# Reading an Interface: Minibinder Mutants against a TorD Family Chaperone

The target was a TorD family molecular chaperone from *Gordonibacter* sp.; proteins of this family typically help molybdenum enzymes mature. The binder was a minibinder of 63 residues. Every structure and every verdict on binding here was computed, not measured.

Target: MPDALDALTRYADRAAPLGEEAAAEQVAVEYTRLFVGPPSPAAPPWETFYRSEGVTVGFGEATFRMRELLRAVGLEVRNDNNQYEDHLGIELLYLSVLCARVFVGDDESVGRARCAQVAGDGPVGSEQVREFIEEHPLNWVGAFRDRVAETFPEGYFCHVLTLVEHILAWQRASAIG

Starting binder: MSDNDREEDLIDYFQLLNEVLEAEFGDDLEDEAEERISEILAKILRIAYKILFGQGVDIRIIQ

The two are predicted to dock like this:
Amino acid sequence: MPDALDALTRYADRAAPLGEEAAAEQVAVEYTRLFVGPPSPAAPPWETFYRSEGVTVGFGEATFRMRELLRAVGLEVRNDNNQYEDHLGIELLYLSVLCARVFVGDDESVGRARCAQVAGDGPVGSEQVREFIEEHPLNWVGAFRDRVAETFPEGYFCHVLTLVEHILAWQRASAIG
Amino acid sequence: MSDNDREEDLIDYFQLLNEVLEAEFGDDLEDEAEERISEILAKILRIAYKILFGQGVDIRIIQ
């Protein structure tokens, strides 16, 4: 944890003299190259890519499992952006719902905050959280981070993913639900 | 709105993440009550989602 936080702090310290606009441009350049393309993302942000040999796009087993998990807590993704439910961001959002029992709406939805209490079927315990972390985000985030680092080894997202991996491992080991 | 607005949002989320982590992980997270720790982690994970996803996805509540 401290090493990952130190790396992000050092990145922020290097970016601060550039000014907010230039620092934001630098992050956006990384994002586009890594997760969008063209011609294709350097580090595809979907679990299926890292857990299924030879798969580059499309539905995978992880996609369907995440869709089922989201529906079980009363959520569903409207896939207007061709995003699949096994995207790391969506897995992290699902985990946040398990921890807090609250869904906070997307700020792109016309600038309105959507905050709704979501109910799971039955209790959400530390075992459910641990099992999800082990089966999904922690299973592949290391490989994903390594792929990101191949393109931007000292970049913003490499450090964010290092921090995310540490948080996931800490949460799993601490038996906190 | 432009890509510039999204770029500024990503920097704001980064700063918020650092502030939350320093405030909550500074020295004593292991000593906090489990309920408070879960709330802190959920906030952190939601911020990480916004950073990694880059664009909002329209998630709806099923009836």
């Amino acid at each position: 944890m401290p090493d990952a936080l130190d790396a992000l702090t050092r990145y922020a310290d290097r970016a601060a003299p550039l000014g907010e606009e230039a620092a934001a441009e630098q992050v956006a350049v990384e994002y586009t190259r890594l997760f969008v393309g063209p011609p294709s993302p350097a580090a595809p942000p979907w679990e299926t890519f890292y857990r299924s040999e030879g798969v580059t796009v499309g539905f995978g087993e992880a996609t369907f499992r995440m869709r089922e998990l989201l529906r079980a807590v009363g959520l569903e993704v409207r896939n207007d952006n061709n995003q699949y439910e096994d995207h790391l961001g969506i897995e992290l959002l699902y985990l946040s719902v398990l921890c807090a029992r609250v869904f906070v709406g997307d700020d792109e939805s016309v600038g309105r905050a959507r905050c709704a209490q979501v109910a799971g079927d039955g209790p959400v315990g530390s075992e459910q959280v641990r099992e999800f972390i082990e089966e999904h985000p922690l299973n592949w985030v290391g490989a994903f981070r390594d792929r990101v680092a191949e393109t931007f080894p000292e970049g913003y997202f490499c450090h964010v993913l290092t921090l995310v991996e540490h948080i996931l491992a800490w949460q799993r080991a601490s038996a906190i639900g | 709105m432009s890509d510039n607005d999204r770029e500024e949002d990503l920097i704001d989320y980064f700063q918020l993440l650092n502030e939350v982590l320093e405030a909550e992980f500074g020295d004593d997270l292991e000593d906090e009550a489990e309920e408070r720790i879960s709330e802190i982690l959920a906030k952190i994970l939601r911020i990480a989602y916004k950073i990694l996803f880059g664009q909002g996805v329209d998630i709806r509540i099923i009836q």

## The site

The targeted surface was built mostly from helices and was rich in leucine, valine, alanine and aromatic residues. Beside it lay a short strand, Leu75 to Val77, and loops carrying charged residues such as Asp80 and Asp106. The binder had two long helices joined by a loop, then a short strand near its C-terminus. Each mutant below was compared with the template, meaning the best design up to that point.

## L29W + L52R

Once L29W + L52R was made, the predicted interaction with the target was undermined, so the template stayed as it was. Leu29 sat in the loop between the helices and Leu52 near the end of helix 2. Neither the template nor the mutant had a reliably modelled pose, so no contacts could explain the drop. In general terms, L52R replaced a greasy side chain with a charged one.

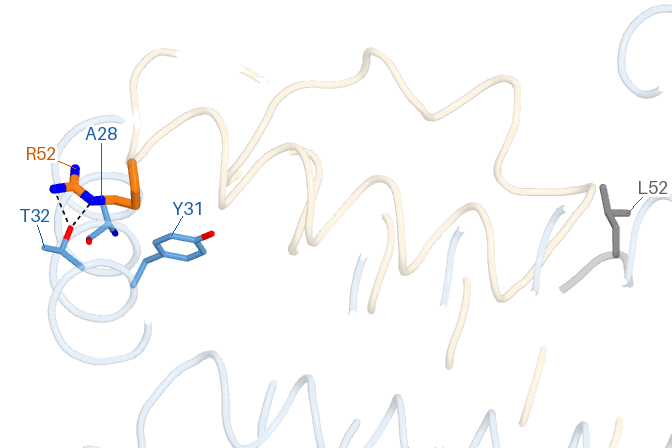
Close-up of L52R, with the old side chain in gray, the new one in orange and target residues Ala28, Tyr31 and Thr32 in blue; the old binder is laid onto the new pose. These views use one predicted model apiece and draw its polar contacts as dashes; only those that persist from model to model count as bonds in the text.

## L45D + L52Y

The short version for L45D + L52Y: likely worse binding. The template was kept. Both positions lay on helix 2, and both substitutions added polarity, a full negative charge at 45 and a hydroxyl-bearing ring at 52. With no dependable pose before or after, the contacts could not say which change mattered.

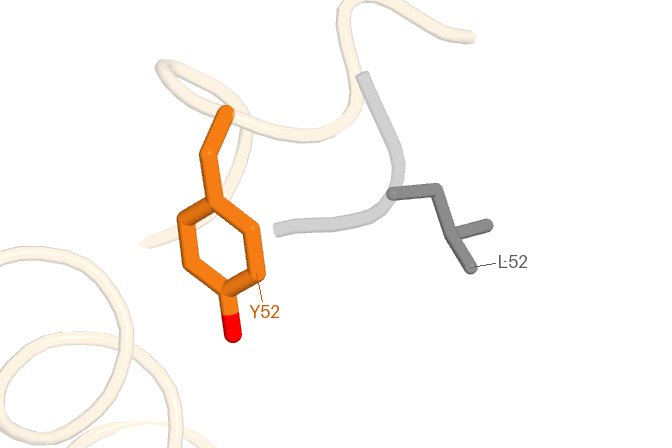
Close-up of L52Y, with the old binder laid onto the new pose and no target residue close enough to be drawn.

## V57I + I61S

What was modelled here was V57I + I61S, and it appeared to impair binding to the target. The template was unchanged. Val57 was in the loop after helix 2, where isoleucine was a conservative swap; Ile61 was in the strand, where serine was smaller and polar. Losing greasy surface at 61 may have hurt, but no trustworthy contacts were available to test that.

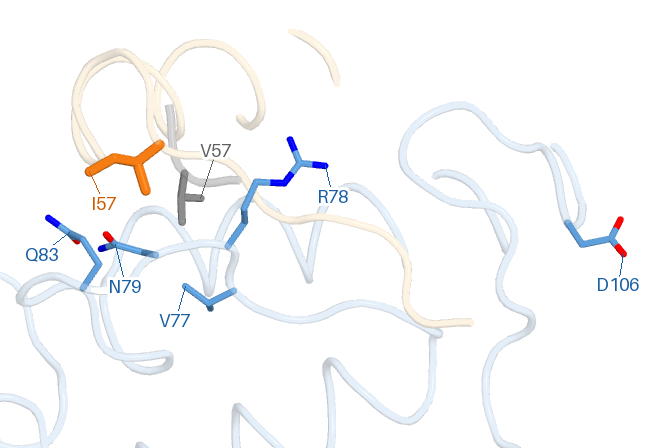
Close-up of V57I with target residues Val77, Arg78, Asn79, Gln83 and Asp106.

## A42Y + K50R

The interaction made by the A42Y + K50R variant was predicted to lose strength against the template, which was retained. Both residues sat on helix 2. A42Y put a large ring in place of a methyl group, while K50R preserved the positive charge. Again the pose was too uncertain for contacts to explain the result.

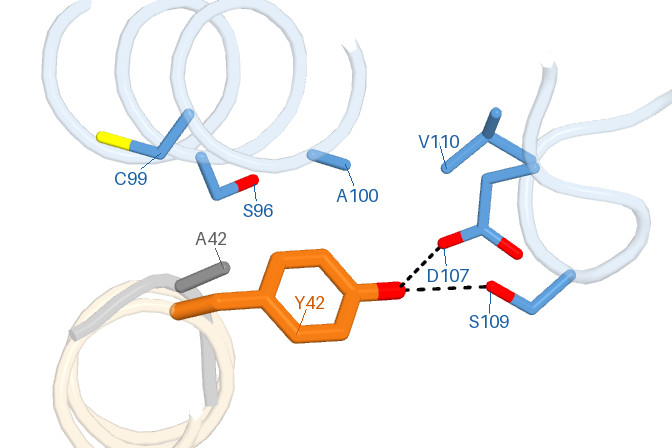
Close-up of A42Y with target residues Ser96, Cys99, Ala100, Asp107, Ser109 and Val110.

## E7Q + A48P

With E7Q + A48P in place, the binder was predicted to underperform the template, so neither substitution was kept. Glu7 was on helix 1, and glutamine removed its charge but left it polar. Ala48 was inside helix 2, where proline tends to disrupt a helix; that may have contributed, although no reliable contacts existed to confirm it.

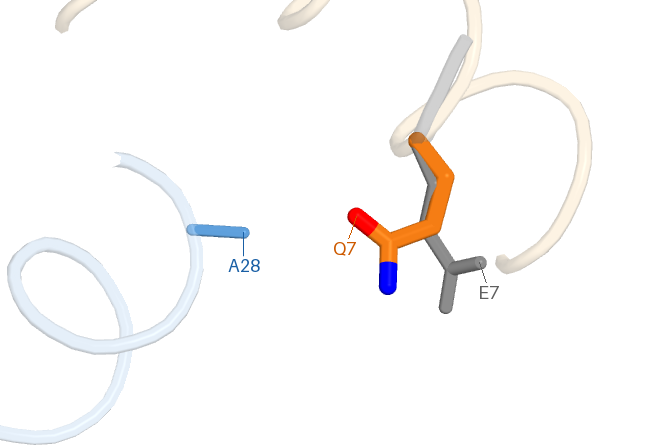
Close-up of E7Q with target residue Ala28; the old binder is laid onto the new pose.

## E7F + R60L

E7F + R60L likely favored complex formation, by a large margin, and this mutant became the new template. Its pose was now confidently modelled. Phe7, on helix 1, packed against the target's Leu8, Tyr11, Ala12, Tyr156, His159 and Val160. In the strand, Leu60 formed a backbone-to-backbone hydrogen bond with Glu76, a bond that does not use the leucine side chain. A greasy ring in place of a charge plausibly suited this largely hydrophobic pocket, but the two substitutions were not tested apart.

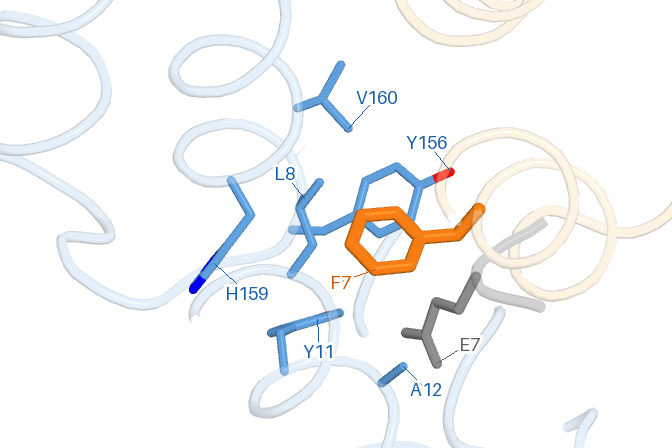
Close-up of E7F with target residues Leu8, Tyr11, Ala12, Tyr156, His159 and Val160; the old binder is laid onto the new pose.

## F7L + L21F

Once F7L + L21F was made, the predicted interaction with the target was preserved as in the template, which stayed in place. Leu7 still packed on Leu8, Tyr11, Ala12 and Tyr156, but not on His159 or Val160. At the end of helix 1, Leu21 had touched Met1 and Trp170; Phe21 kept Trp170 and reached Ile176. Elsewhere, Arg46 lost a hydrogen bond to the backbone of Val104. Both positions remained hydrophobic, which probably explains the tolerance.

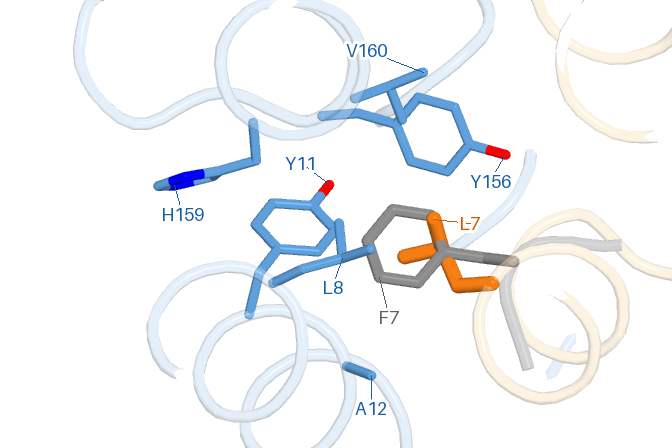
Close-up of F7L with target residues Leu8, Tyr11, Ala12, Tyr156, His159 and Val160.

## F7Y + Y49M

The short version for F7Y + Y49M: likely much worse binding. The template was kept. Phe7 had filled the pocket around Tyr11 and Tyr156, and Tyr49, on helix 2, had packed on Gly89 and Leu93. The mutant had no dependable pose, so both sets of contacts were lost from view. F7Y added a polar hydroxyl in greasy surroundings and Y49M removed an aromatic ring; either could be responsible.

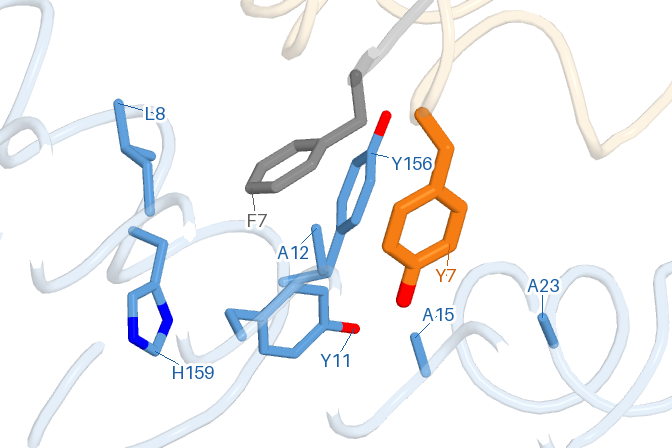
Close-up of F7Y, laid onto the earlier design's pose, with target residues Leu8, Tyr11, Ala12, Ala15, Ala23, Tyr156 and His159.

## N18D + L52Y

What was modelled here was N18D + L52Y, and it appeared to impair binding to the target severely. The template held. Asn18, on helix 1, had packed on Met1, and Leu52 had packed on Leu88 and Leu161. Neither contact could be placed with confidence afterward. A bulkier, more polar residue may have fitted poorly between those leucines, but the new charge at 18 could also have contributed.

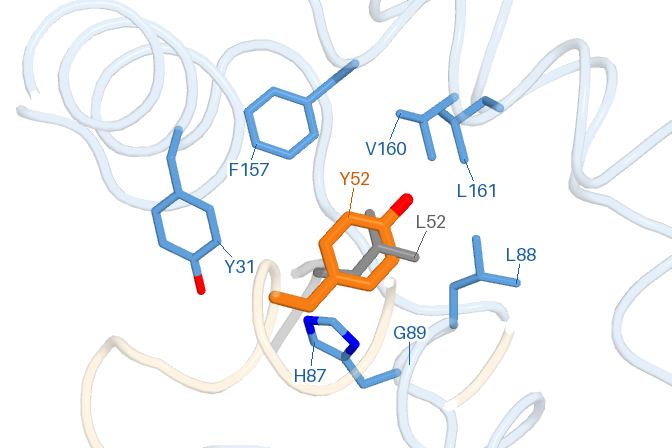
Close-up of L52Y with target residues Tyr31, His87, Leu88, Gly89, Phe157, Val160 and Leu161.

## F7V + R46I

The interaction made by the F7V + R46I variant was predicted to keep the strength of the template, which was not replaced. Val7 held only Leu8 and Tyr156 from the larger phenylalanine set. On helix 2, Arg46 had packed on Leu93 and Val104 and hydrogen-bonded to the backbone of Val104; Ile46 packed on Ser96 and Val104 without that bond. Retained hydrophobic contact at both positions may have offset the losses.

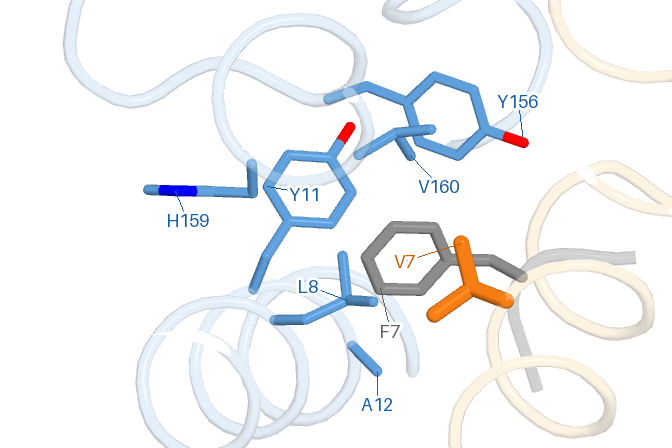
Close-up of F7V with target residues Leu8, Tyr11, Ala12, Tyr156, His159 and Val160.

## E34I + I61L

With E34I + I61L in place, the binder was predicted to match the template, which was carried on unchanged. Residue 34, at the start of helix 2, had no steady target contact as either glutamate or isoleucine. In the strand, Ile61 had packed on Phe103 and Val110, whereas Leu61 packed on Arg114. The similar size and greasiness of the two side chains probably made that shift tolerable.

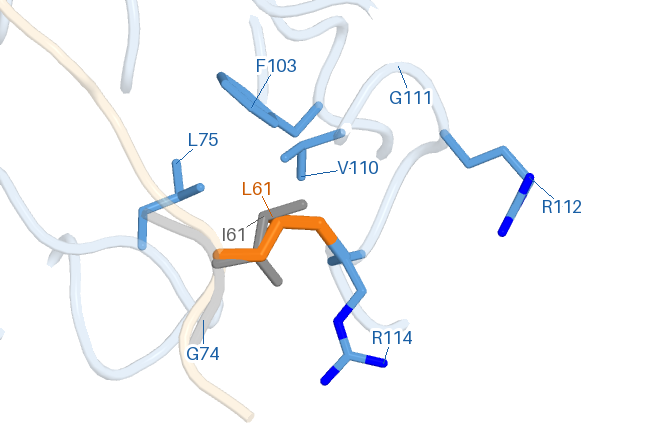
Close-up of I61L with target residues Gly74, Leu75, Phe103, Val110, Gly111, Arg112 and Arg114.

## I11L + I51V

I11L + I51V likely left complex formation unaffected, and the template remained. On helix 1, residue 11 kept its packing on Leu8 and added Thr9. On helix 2, Val51 kept Tyr156 and Val160 but gave up Phe157. Both substitutions swapped one aliphatic side chain for another, so the hydrophobic character of the contacts survived, which fits the neutral outcome.

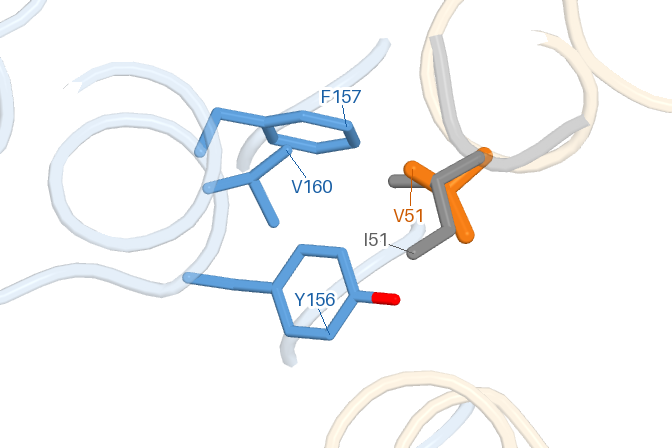
Close-up of I51V with target residues Tyr156, Phe157 and Val160.

## D3R + R46K

Once D3R + R46K was made, the predicted interaction with the target was preserved as in the template, which stayed the reference. Asp3, near the start of helix 1, had packed on Val27 and hydrogen-bonded through its backbone to Tyr156. Arg3 kept both and also packed on Tyr31 and Tyr156. Lys46 kept the hydrogen bond to the backbone of Val104 but lost the packing. Reversing the charge at 3 was probably tolerable because these contacts did not depend on it.

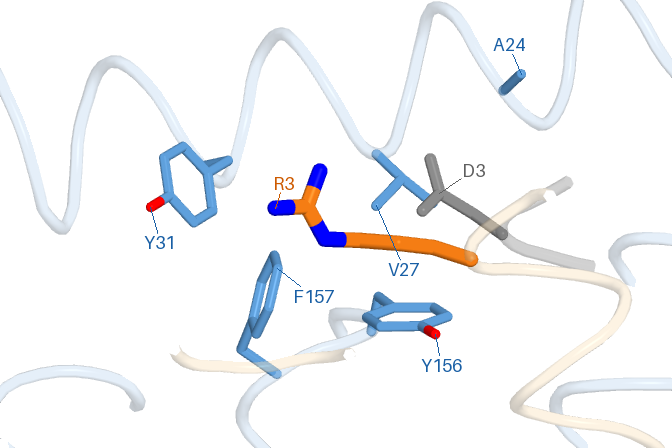
Close-up of D3R with target residues Ala24, Val27, Tyr31, Tyr156 and Phe157.

## N18H + Y49F

The short version for N18H + Y49F: likely much worse binding. The template was retained. Phe49 packed on Gly89 and Leu93 just as Tyr49 had, while His18 lost the contact with Met1. Phe14 also let go of Ala4, and Arg46 lost its bond to the Val104 backbone. Those last two losses had also occurred in F7L + L21F without a penalty, so the contacts did not account for so large a drop.

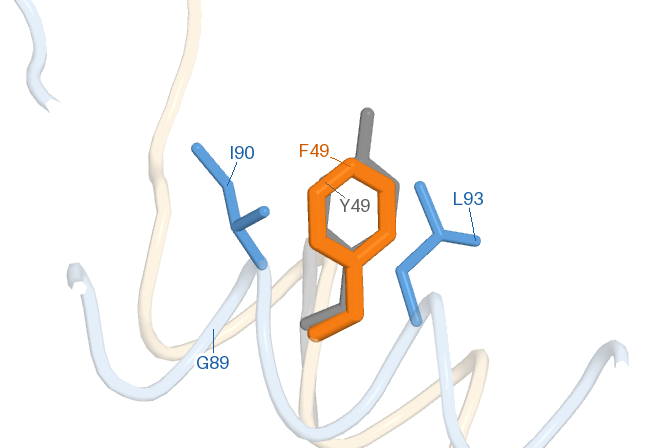
Close-up of Y49F with target residues Gly89, Ile90 and Leu93.

## L21I + L41A

What was modelled here was L21I + L41A, and it appeared to impair binding to the target by a wide margin. The template stood. Ile21 kept Trp170 but lost Met1, much as the tolerated Phe21 had. On helix 2, Leu41 had packed on Trp170 and Gln171; Ala41 made only marginal contact with Ile167 and Gln171. The lost bulk at 41 is therefore the likelier cause, though it was never tested alone.

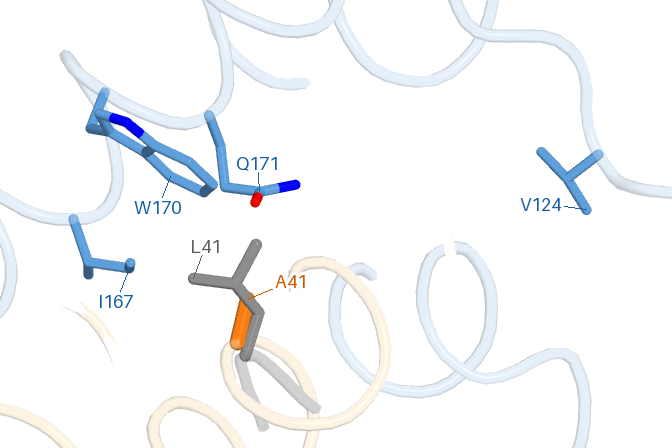
Close-up of L41A with target residues Val124, Ile167, Trp170 and Gln171.

## L52A + I61V

The interaction made by the L52A + I61V variant was predicted to lose much of its strength against the template, which was kept. Leu52 had packed on Leu88 and Leu161, and Ile61 on Phe103 and Val110; no reliable pose remained afterward. Both substitutions trimmed hydrophobic bulk, more severely at 52, so a poorly filled interface is a reasonable inference.

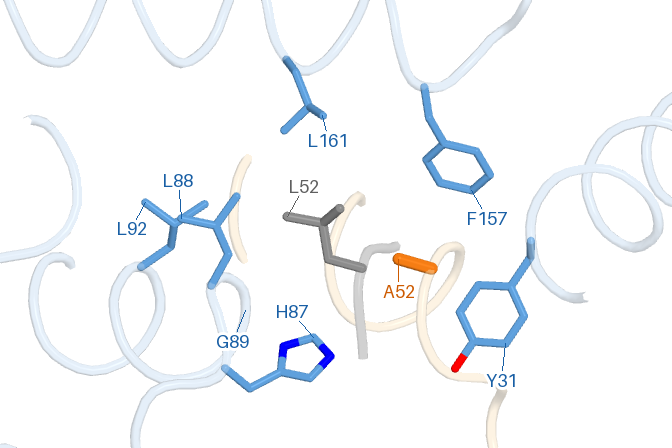
Close-up of L52A with target residues Tyr31, His87, Leu88, Gly89, Leu92, Phe157 and Leu161.

## L45Y + F53L

With L45Y + F53L in place, the binder was predicted to outperform the template, and both substitutions were carried forward. On helix 2, Leu45 had packed on Leu95 and Ser96. Tyr45 added Leu92, Cys99, Ile167 and Leu168, plus a hydrogen bond to Gln171. Leu53 kept Gln83 and His87 but exchanged Ile90 for Gly89, and the backbone hydrogen bond to Tyr31 passed from residue 53 to Leu52. The larger, partly polar tyrosine plausibly helped, though F53L was not separated from it.

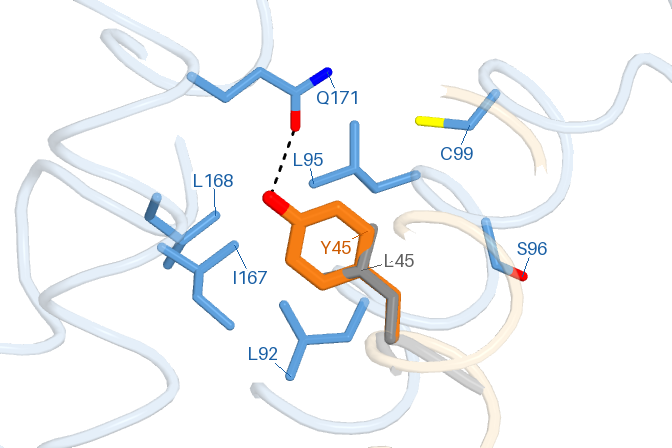
Close-up of L45Y with target residues Leu92, Leu95, Ser96, Cys99, Ile167, Leu168 and Gln171.

## D5F + I62D

D5F + I62D likely disfavored complex formation, so the updated template was kept. Asp5, on helix 1, had sat close to the like-charged Glu20, but Phe5 found no steady partner. Near the C-terminus, Ile62 had packed on Arg71, Gly74, Leu75 and Glu76 and shared a backbone-to-backbone hydrogen bond with Gly74; Asp62 lost all of this. Asp3 also lost its contacts with Val27 and Tyr156. Replacing a greasy side chain with a charged one at 62 may have weakened that edge.

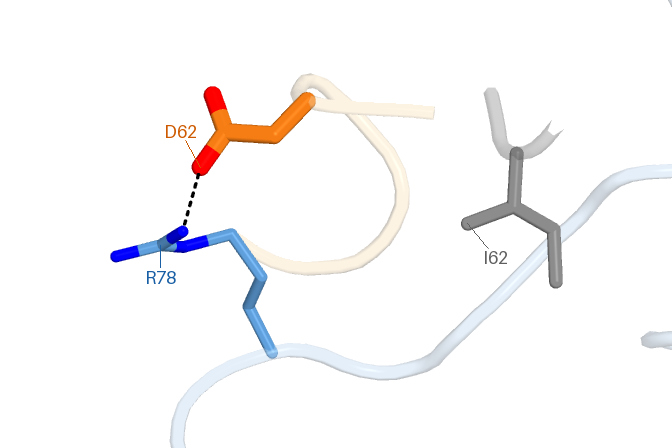
Close-up of I62D with target residue Arg78; the old binder is laid onto the new pose.

## S38F + Y49F

Once S38F + Y49F was made, the predicted interaction with the target was preserved as in the template, which was not replaced. On helix 2, Ser38 had hydrogen-bonded to the backbone of Val124; Phe38 instead packed on Cys99, Val102, Val104, Ile176 and Gly177. Phe49 kept Gly89 and Leu93. Arg46, however, lost its backbone bond to Val104 and its salt bridge with Asp106. New hydrophobic contacts may have balanced lost polar ones.

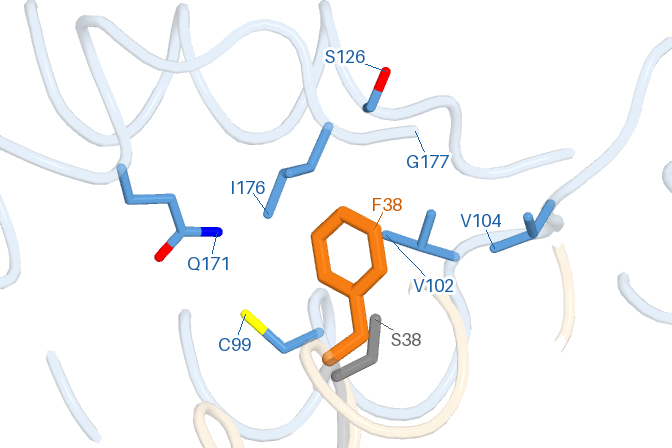
Close-up of S38F with target residues Cys99, Val102, Val104, Ser126, Gln171, Ile176 and Gly177.

## The best design

The best design overall carried E7F + R60L + L45Y + F53L, and it was predicted to bind far better than the starting binder.

Final binder: MSDNDRFEDLIDYFQLLNEVLEAEFGDDLEDEAEERISEILAKIYRIAYKILLGQGVDILIIQ

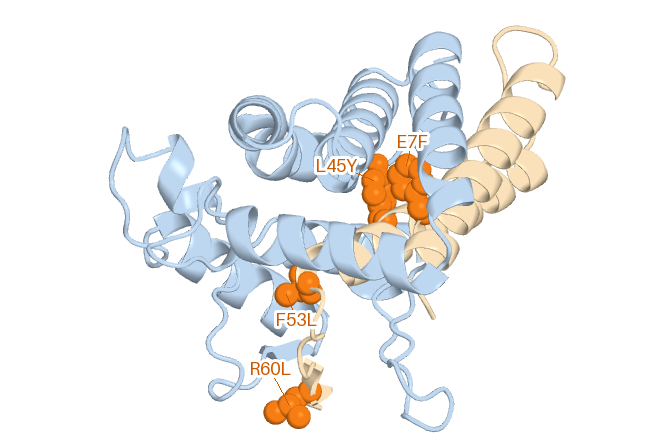
The whole final complex, with the target in pale blue, the binder in pale orange and the side chains that differ from the start shown as orange spheres.

## What this target wants from a binder

The predictions favored a binder that laid two greasy helices against the target's helical surface and ran a short strand beside Leu75 to Val77. On helix 1, position 7 was the clearest anchor. Phenylalanine, leucine and valine all served there, whereas glutamine, and tyrosine alongside Y49M, appeared in weaker mutants. Position 18 deserves caution, since aspartate and histidine both featured in large predicted losses, each with a partner substitution.

On helix 2, leucine at 52 looked hard to replace: arginine, tyrosine and alanine all came with losses, though never alone. Leucine at 41 probably needs its bulk against Trp170. Tyrosine at 45 suited a pocket that offered both greasy neighbors and Gln171, while aspartate there accompanied a loss. Position 46 was forgiving, accepting arginine, lysine or isoleucine. Phenylalanine at 49 kept the tyrosine's contacts, but its two mutants fared very differently, so that position remains unsettled.

At the C-terminal end, the predictions favored hydrophobic residues at 61 and 62, with backbone pairing to Glu76 and Gly74. What they advised against was placing charge among the target's leucines, or shaving large side chains down where they fill a pocket.